# An antibody Fv against primosomal replication protein N

Target, primosomal replication protein N from Robbsia andropogonis: MNRLQLDGTVLERGTLRYTPAGVPVLDLKLHCVSEVEEAGFSRRVEVVVPARVAGGLTDALQRLALDRSMRFAGFLAPLKQQSRTLIFHITDLQDIV

Starting Fv, heavy and light variable domains: VH: EVQLVESGGGVVQPGRSLRLSCAASGFAFSILDMHWVRQAPGKGLEWVAVITRDGSKKYYADSVKGRFTISRDNSKSTLYLQMNNLRAEDTAVYYCARKNLLNSYYDGDYRVALDYWGQGTLVTVSS VL: QSVLTQPPSVSAAPGQKVTISCSGSSSNIGSKGVSWYQQLPGTAPKLLIYDNDDRDSGIPDRFSGSKSGTSATLGITGLQTGDEADYYCGTAYGSGYGAVFGGGTKLTVL

Structure prediction before any mutation:
């Protein structure tokens, strides 16, 4: 199973682009701050996550306010074959209020 | 697209004041520390000031301390530099720059890298 | 504030490799992350390397960074005429919130 859920905000957006088949693609950076428990101890973790969305969800992410907290769900994949860089591919988006 | 656009530069006489602005767009301004860096003609980069993301902490280079004030308005995504009692040595291009938000796992691991810079605005202090 | 020392200039031919050094102390390079910036003539600086050896987004892998002790090095391979620029190292300064830069190195591509 390759499933990831991150709560956070969009830090920045790249330019909307299209595949040769006409599928819209948007590159993003997510800002995620959490308090996590590990081995009985609580710690604060702040991360910037490179992300990508394709298809119909690109409209929502393009319009999302940069300060709006959301729940992002998706999977991890390398940037390209043999890359050590991982990209979070967003497949679902939900409000957290 | 991330953009930083400085404005407010010009020619002023020594002892006068000038206020610089930096308009930010394309990123979440309120979660990033912001800096001013200057470069005198033909010289290298000189760090001037920093303000933390929430505006709670401000730090200055010794050369400007007491004369310059950094501020920000997160509701307008704008950074400011108030420059008082200007001297000839303050003549420079002034850049605003944002701090790269580095992943944090442990407290106290401070690293400063400025990943986007504006085009700069020229301040000339001459009599 | 020029506590970071760089050579004033370096040069090499297209296709060659150069390194640019940045010497500091235990209070800066020895304990803090090093960044490298490129400034093309007439333009603003551009981040190349952060945290000693991490490339910023979109920076080609012929740019590399390293750190040993209180010294840092920017490496550039496959030199191109478009690499002709001033290069600055930087670290955190004082309280850890501010910055300090090296004096800059002019790279000439002959």
């Amino acid at each position: 199973m390759n499933r990831l859920q991150l709560d956070g905000t969009v830090l920045e957006r790249g330019t909307l682009r299209y595949t040769p088949a006409g599928v819209p693609v948007l590159d993003l950076k997510l800002h995620c701050v959490s308090e996590v428990e590990e081995a009985g101890f609580s710690r604060r973790v702040e991360v910037v996550v490179p992300a990508r969305v394709a298809g119909g969800l690109t409209d929502a992410l393009q319009r999302l306010a940069l300060d709006r907290s959301m729940r992002f769900a998706g999977f991890l994949a390398p940037l390209k074959q043999q890359s050590r860089t991982l990209i979070f591919h967003i497949t679902d988006l939900q409000d957290i209020v | 697209e991330v953009q930083l656009v400085e404005s407010g530069g010009g020619v002023v006489q020594p002892g006068r004041s000038l206020r610089l602005s930096c308009a930010a767009s394309g990123f979440a301004f309120s979660i990033l520390d912001m800096h001013w860096v200057r470069q005198a003609p033909g010289k290298g980069l000189e760090w001037v000031a920093v303000i933390t993301r929430d505006g709670s902490k401000k730090y200055y280079a010794d050369s400007v301390k007491g004369r310059f004030t950094i501020s920000r308005d997160n509701s307008k995504s704008t950074l400011y530099l108030q420059m008082n009692n200007l001297r000839a040595e303050d003549t420079a291009v002034y850049y605003c720059a944002r701090k790269n938000l580095l992943n944090s796992y442990y407290d106290g691991d401070y690293r400063v890298a400025l990943d986007y810079w504006g085009q700069g605005t020229l301040v000339t202090v001459s009599s | 504030q020029s506590v970071l020392t760089q050579p004033p200039s370096v040069s090499a031919a297209p296709g060659q490799k150069v390194t640019i050094s940045c010497s500091g102390s235990s209070s800066n390079i020895g304990s803090k992350g090093v960044s490298w910036y490129q400034q093309l003539p007439g333009t603003a600086p551009k981040l190349l390397i952060y945290d000693n050896d991490d490339r910023d987004s979109g920076i080609p892998d012929r740019f590399s960074g390293s750190k040993s002790g209180t010294s840092a090095t920017l490496g550039i391979t496959g030199l191109q005429t478009g690499d002709e620029a001033d290069y600055y190292c930087g670290t955190a300064y004082g309280s850890g919130y501010g910055a300090v830069f090296g004096g800059g190195t002019k790279l000439t591509v002959l």

Residues are numbered sequentially along each chain. Binder residues are marked heavy or light, and all others belong to the target. The structures and the effects on binding were computed, and none was tested by experiment.

The starting site lay mostly on strands. Heavy CDR-H1 covered L11 and H31, while heavy E1 and V2 met T15 and E12. Heavy CDR-H3 ran along R43 to V48. Heavy R98 formed a salt bridge with E12, as did heavy R53 with E46. Each step was compared with the working design, the best found up to that point.

## 1. Heavy 30, 101 and 105

The substitutions were heavy S30->D, L101->I and Y105->H. The serine had grazed D67, the leucine had packed on H31, E46 and V48, and the tyrosine had hydrogen-bonded to E38 while lying against R43 and V45.

When these were modeled, the complex was essentially unaffected, so the starting design stayed. Heavy D30 found no steady partner, heavy I101 lost H31, and heavy H105 kept only R43. The lost contacts appeared dispensable in this combination.

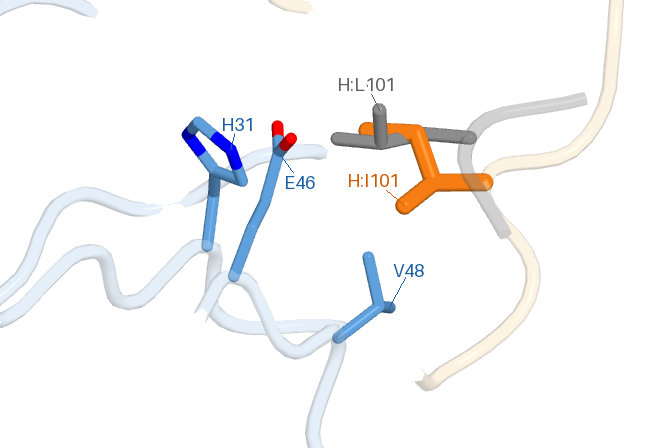
Heavy L101->I beside H31, E46 and V48, with the old side chain gray, the new one orange and target residues blue. Each close-up shows one of several predicted models, with close polar atoms joined by dashes; the text goes by what most predictions agree on, which may be fewer bonds.

## 2. Heavy 32 and 103, light 57

Heavy L32->S and N103->V came with light S57->N. The leucine had packed on L11. The asparagine had rested on V47 and hydrogen-bonded to the V48 backbone, and the serine had brushed K29.

With these substitutions, predicted affinity fell, and they were dropped. The binder could not be placed reliably. Serine offers little hydrophobic surface and a valine side chain cannot hydrogen-bond, so either may have contributed.

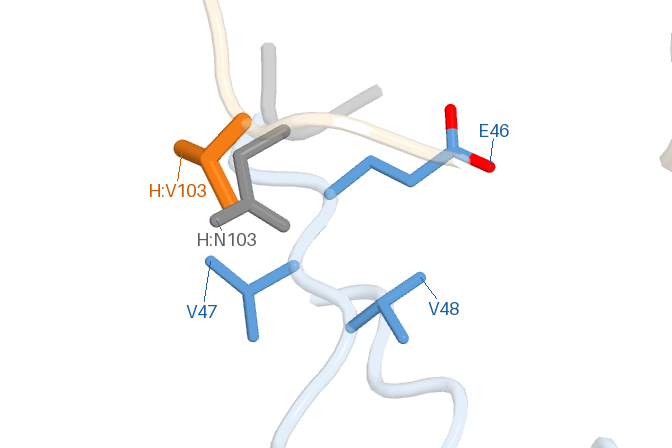
Heavy N103->V near E46, V47 and V48.

## 3. Heavy 103 and 105

Heavy N103->L replaced the side chain bonded to the V48 backbone, and heavy Y105->D replaced the ring that met E38, R43 and V45.

The pair gave no real change in predicted binding and was not kept. Neither new residue held a steady contact, and heavy S104 lost its backbone hydrogen bond with E46. The contacts do not explain why this cost so little.

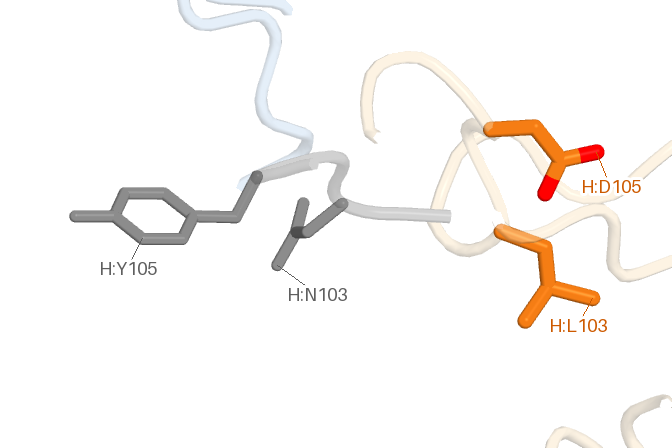
Heavy Y105->D and N103->L, with the old binder laid onto the new pose and no target residue close enough to draw.

## 4. Heavy 102, light 93

The binder was altered by heavy L102->G and light Y93->D, where neither old residue had steadily touched the target.

Its modeled grip remained about as it was, and the working design stood. The glycine only skimmed E46 and the aspartate stayed unengaged, so these side chains probably contributed little.

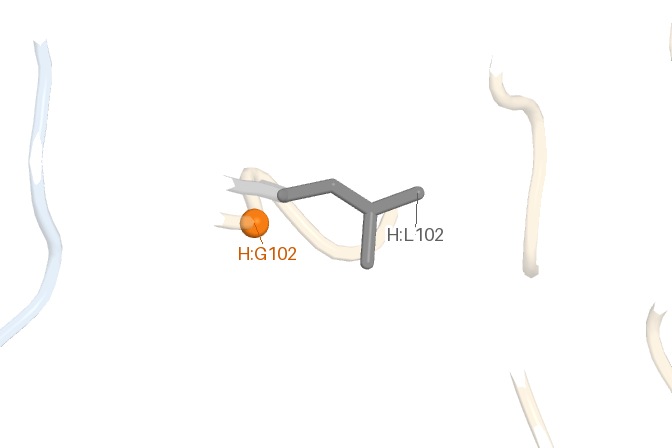
Heavy L102->G, with no target residue within drawing range.

## 5. Heavy 31 and 105

Heavy I31->R replaced a residue packed on L11 and H31. Heavy Y105->D again removed the ring beside R43.

In the model, the complex was about as stable as before, and neither was retained. Heavy R31 preserved the packing, extended it to T9 and hydrogen-bonded to T9 and H31. Heavy D105 formed a salt bridge with R43. However, light R55 now approached R84, and repulsion between these positive charges may have offset any gain.

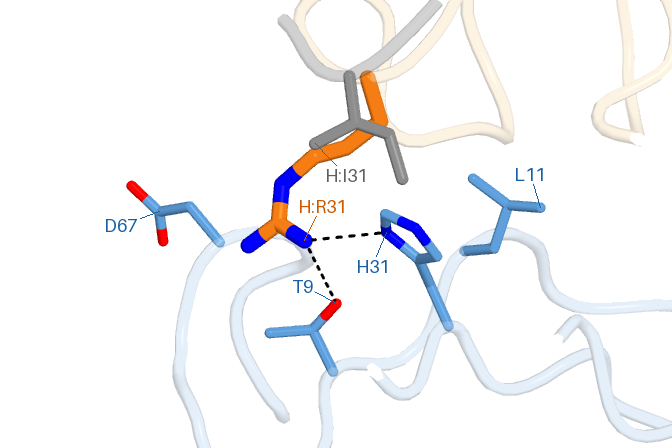
Heavy I31->R among T9, L11, H31 and D67.

## 6. Light 54

Light D54->W changed a CDR-L2 residue that had no steady contact with the target.

With tryptophan there, predicted affinity stayed roughly where it was, and the aspartate remained. The ring merely brushed T85, probably burying too little surface to matter.

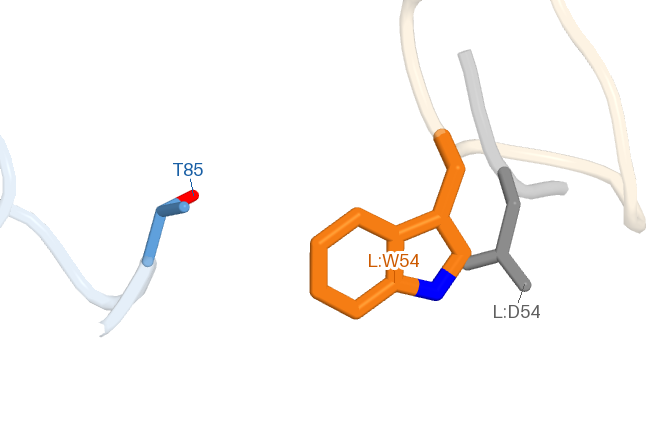
Light D54->W next to T85.

## 7. Heavy 105

Heavy Y105->R, made alone, replaced the tyrosine that touched E38, R43 and V45.

The prediction was no appreciable change in binding, and the substitution was set aside. The arginine found no lasting partner. The backbone bond from heavy S104 to E46 disappeared, but so did an unfavorable approach of heavy R53 to R44. These effects may have balanced, and the tyrosine seemed inessential.

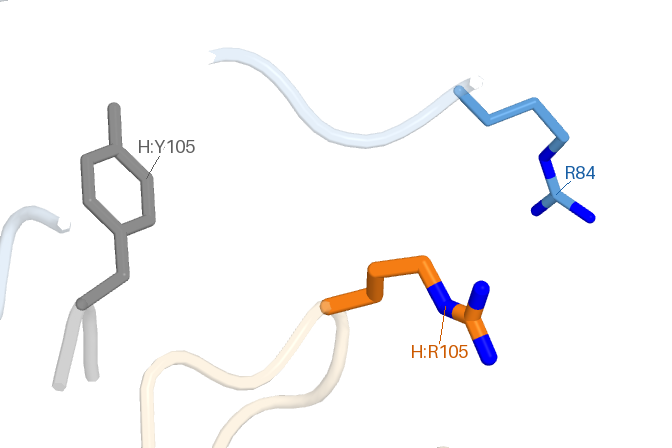
Heavy Y105->R with R84, the old binder laid onto the new pose.

## 8. Heavy 107

Heavy D107->N removed a charge from a CDR-H3 residue without a regular target partner.

The computed grip was much the same, and the working design was unchanged. The asparagine also stayed clear of the target, suggesting that this charge mattered little.

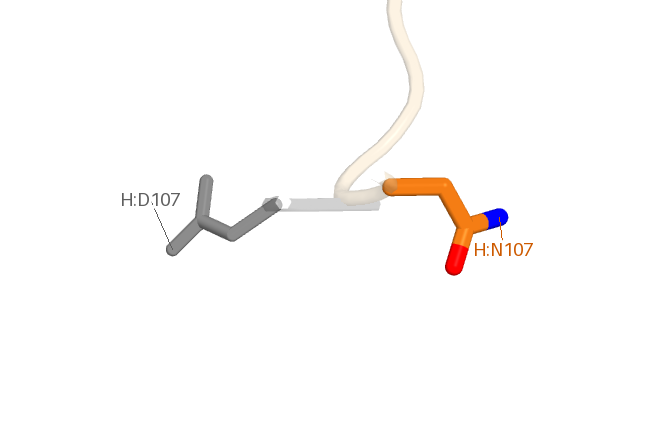
Heavy D107->N, with no target residue near enough to show.

## 9. Heavy 26, 53 and 104

This step combined heavy G26->H, R53->K and S104->V. The glycine had lightly touched L11, E12, R13 and L66. The arginine had paired with E46 while sitting near R44, and the serine had bonded to E46 backbone to backbone.

When modeled, the complex was largely unaffected, and none was adopted. Heavy H26 made only glancing contacts, heavy K53 lost the salt bridge, and heavy L101 left E46. Heavy V104 kept the backbone bond, which requires no particular side-chain group. Relief from R44 may have compensated for the lost bridge.

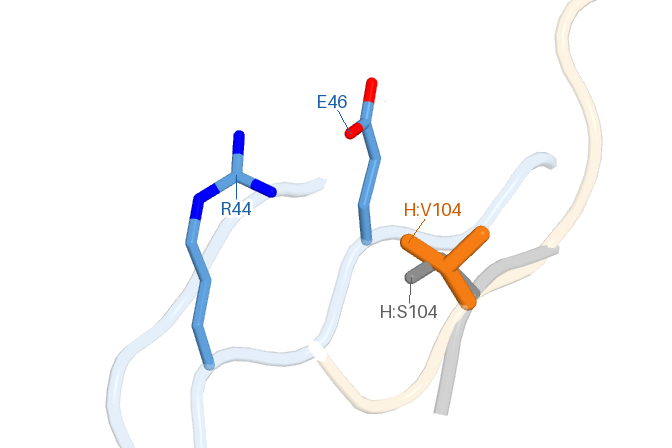
Heavy S104->V alongside R44 and E46.

## 10. Heavy 103

Heavy N103->S shortened the residue that packed on V47 and hydrogen-bonded to the V48 backbone.

With serine, predicted affinity rose, and this became the working design. The hydrogen bond survived, although the V47 packing did not. A small hydroxyl-bearing side chain may have reached the backbone with less crowding in this setting.

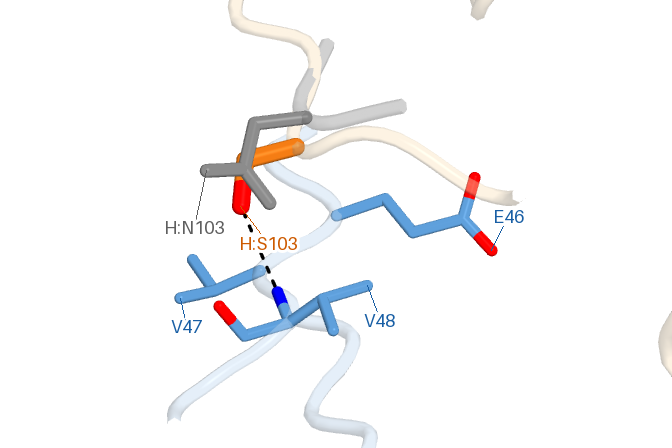
Heavy N103->S beside E46, V47 and V48.

## 11. Heavy 27, 101 and 102

Heavy F27->L, L101->G and L102->P were made together. The phenylalanine had packed on E12 and heavy L101 on E46 and V48, while heavy L102 had just reached V48.

The result was a far worse predicted binder, with no dependable pose, and it was discarded. Glycine removed a packing side chain and proline may have distorted the loop, but neither could be separated from the loss of the ring.

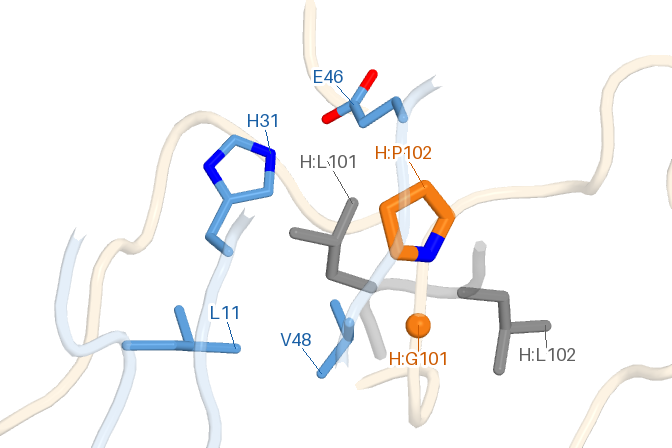
Heavy L101->G and L102->P near L11, H31, E46 and V48.

## 12. Heavy 27

The binder was altered only by heavy F27->S, at the ring lying against E12.

Its predicted grip loosened, so phenylalanine stayed. No trustworthy placement emerged. An aromatic residue here commonly supports the fold of CDR-H1, so serine may have cost both loop shape and direct contact.

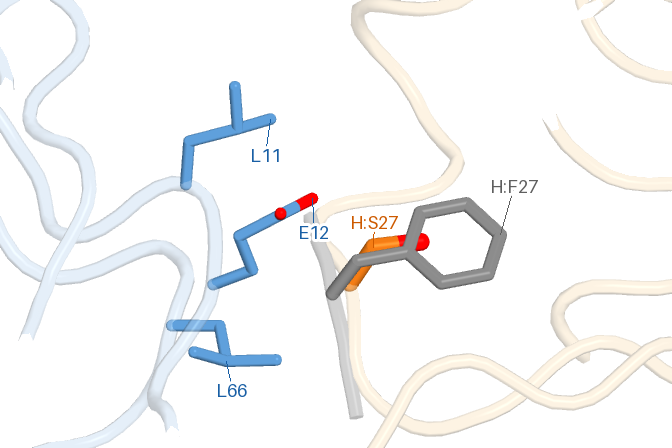
Heavy F27->S near L11, E12 and L66.

## 13. Heavy 53

Heavy R53->P replaced the arginine that paired with E46 close to R44.

The modeled complex was destabilized and its arrangement became uncertain, so proline was rejected. Lysine had lost the same salt bridge without evident penalty in step 9, which suggested that proline's constraint on the CDR-H2 backbone was part of the problem.

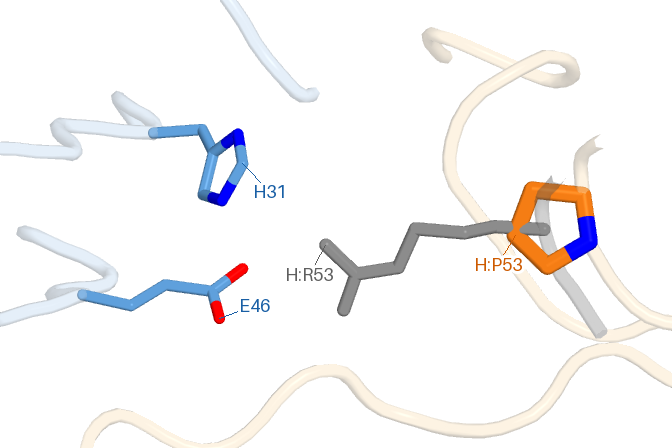
Heavy R53->P with H31 and E46.

## 14. Heavy 103

Heavy S103->R put a long, charged residue in place of the serine bonded to the V48 backbone.

With arginine, computed affinity fell, and serine was retained. Heavy R103 packed on V47 without making that hydrogen bond, and heavy S104 lost its backbone bond with E46. A short polar group probably suited this strand better.

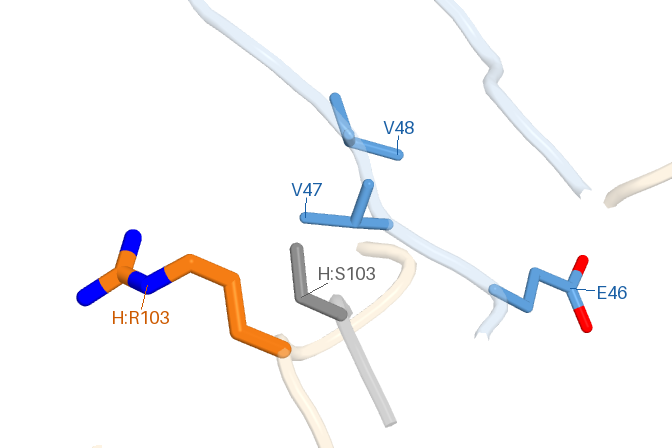
Heavy S103->R beside E46, V47 and V48.

## 15. Heavy 26 and 28

Heavy G26->Y came with heavy A28->Q. The glycine had skirted L11, E12, R13 and L66, while the alanine had packed on L11 and shared a backbone hydrogen bond with it.

The pair made a better predicted binder and entered the working design. Heavy Q28 kept the L11 contacts, packed on L66, and hydrogen-bonded to T9 and the backbones of V10 and L66. Heavy Y26 touched the target only lightly, and heavy F27 and L32 lost their packing on E12 and L11. Glutamine's amide, able to donate and accept hydrogen bonds, offered a plausible explanation, though it was not tested alone.

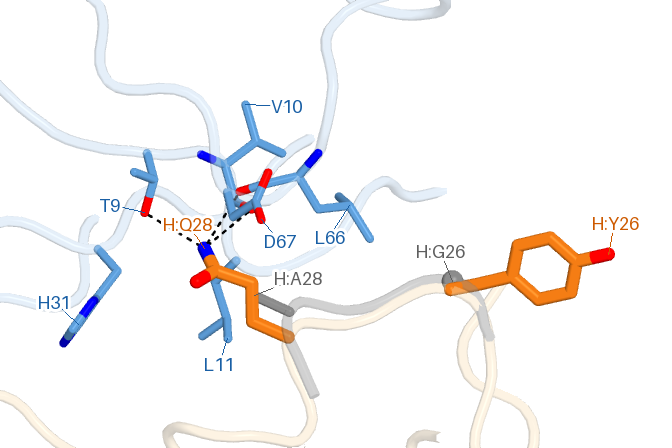
Heavy A28->Q and G26->Y with T9, V10, L11, H31, L66 and D67.

## 16. Heavy 101, light 54

The binder was altered by heavy L101->F and light D54->W. The leucine had packed on E46 and V48, and the aspartate had lacked a steady contact.

Its modeled grip tightened, and both were carried forward. Heavy F101 spread across E46, V47 and V48, although heavy S104 lost its backbone bond with E46. Light W54 packed on R84, light D53 formed a salt bridge and a backbone hydrogen bond with R84, and light D61 paired with K80.

Aromatic faces suit both valines and arginine, so either ring could have helped. Tryptophan alone had done little in step 6, but in an earlier design.

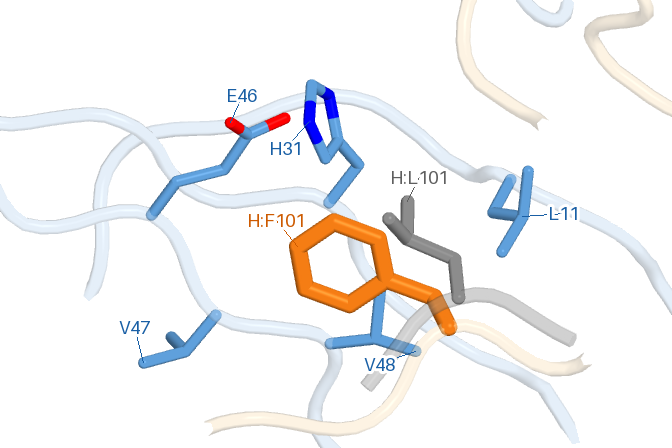
Heavy L101->F among L11, H31, E46, V47 and V48.

## 17. Heavy 26 and 53

Heavy Y26->I replaced a ring that grazed L11, E12 and L66. Heavy R53->K changed the salt-bridge partner of E46.

When these were modeled, the complex was strongly destabilized, with no reliable binding arrangement, and both were dropped. Lysine had been tolerated in step 9. Branched isoleucine may have strained CDR-H1, or the arginine may have become more important in this design.

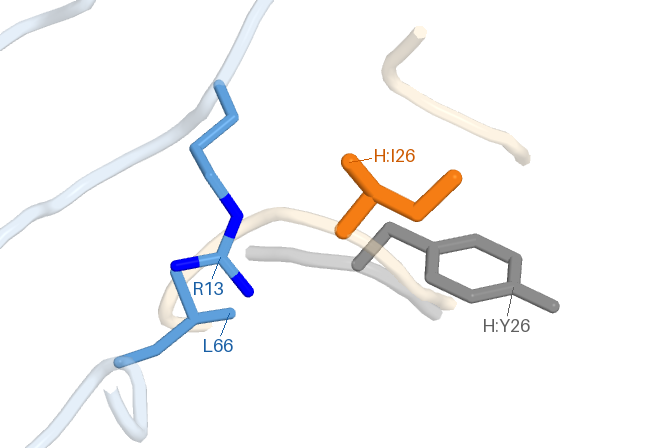
Heavy Y26->I near R13 and L66.

## 18. Heavy 31, 103 and 105

The substitutions were heavy I31->L, S103->N and Y105->D. The isoleucine had packed on L11 and H31. By now the serine only brushed E46, V47 and V48, and the tyrosine scarcely reached R43.

With all three, predicted affinity rose, and they were kept. Heavy L31 maintained the packing, heavy N103 regained V47 and the V48 backbone bond, and heavy D105 formed a salt bridge with R43. Firmer contacts had replaced marginal ones, which may explain the gain. No single substitution could be credited, and aspartate had accompanied unchanged predictions in steps 3 and 5.

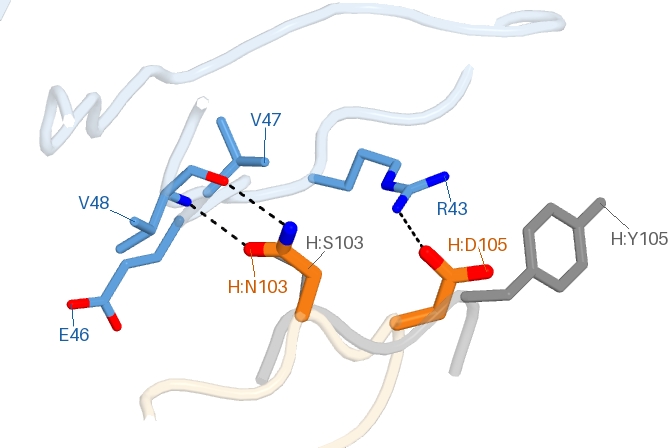
Heavy S103->N and Y105->D with R43, E46, V47 and V48.

## What the target wants from a binder

The best design came from step 18: VH: EVQLVESGGGVVQPGRSLRLSCAASYFQFSLLDMHWVRQAPGKGLEWVAVITRDGSKKYYADSVKGRFTISRDNSKSTLYLQMNNLRAEDTAVYYCARKNFLNSDYDGDYRVALDYWGQGTLVTVSS VL: QSVLTQPPSVSAAPGQKVTISCSGSSSNIGSKGVSWYQQLPGTAPKLLIYDNDWRDSGIPDRFSGSKSGTSATLGITGLQTGDEADYYCGTAYGSGYGAVFGGGTKLTVL

It carried heavy G26->Y, A28->Q, I31->L, L101->F and Y105->D with light D54->W, and heavy 103 had returned to asparagine. Its interface was modeled with confidence, and its predicted binding was far better than at the start.

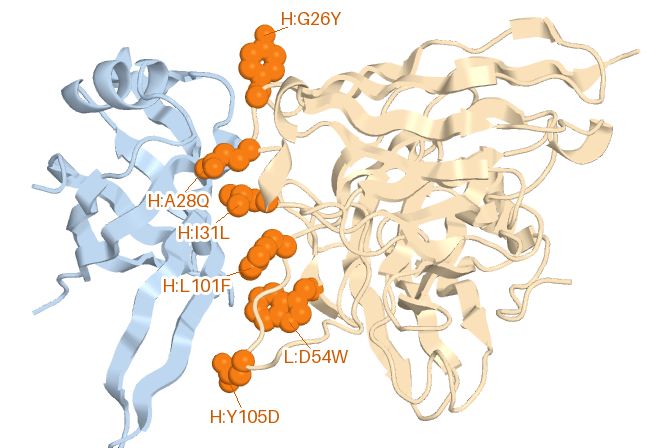
The whole final complex, with the target pale blue, the binder pale orange and side chains that differ from the start as orange spheres.

Around L11, the predictions favored glutamine at heavy 28 to reach T9 and nearby backbone groups, an aliphatic residue at heavy 31, and phenylalanine at heavy 27, which again packed on E12. Along E46 to V48, they favored an aromatic residue at heavy 101 and a short polar one at heavy 103, either serine or asparagine depending on the surrounding design.

The favored model also matched charges: heavy R98 with E12, heavy R53 with E46, heavy D105 with R43, and light D53 with R84, against which light W54 packed. Heavy E1 and V2 retained their contacts with T15 and E12. Several of these preferences rested on combined substitutions or on contacts never varied.

The predictions argued against serine at heavy 27, proline at heavy 53 and arginine at heavy 103. Less specifically, they disfavored combinations that stripped hydrophobic side chains from heavy 32 or 101, or that paired isoleucine at heavy 26 with lysine at heavy 53.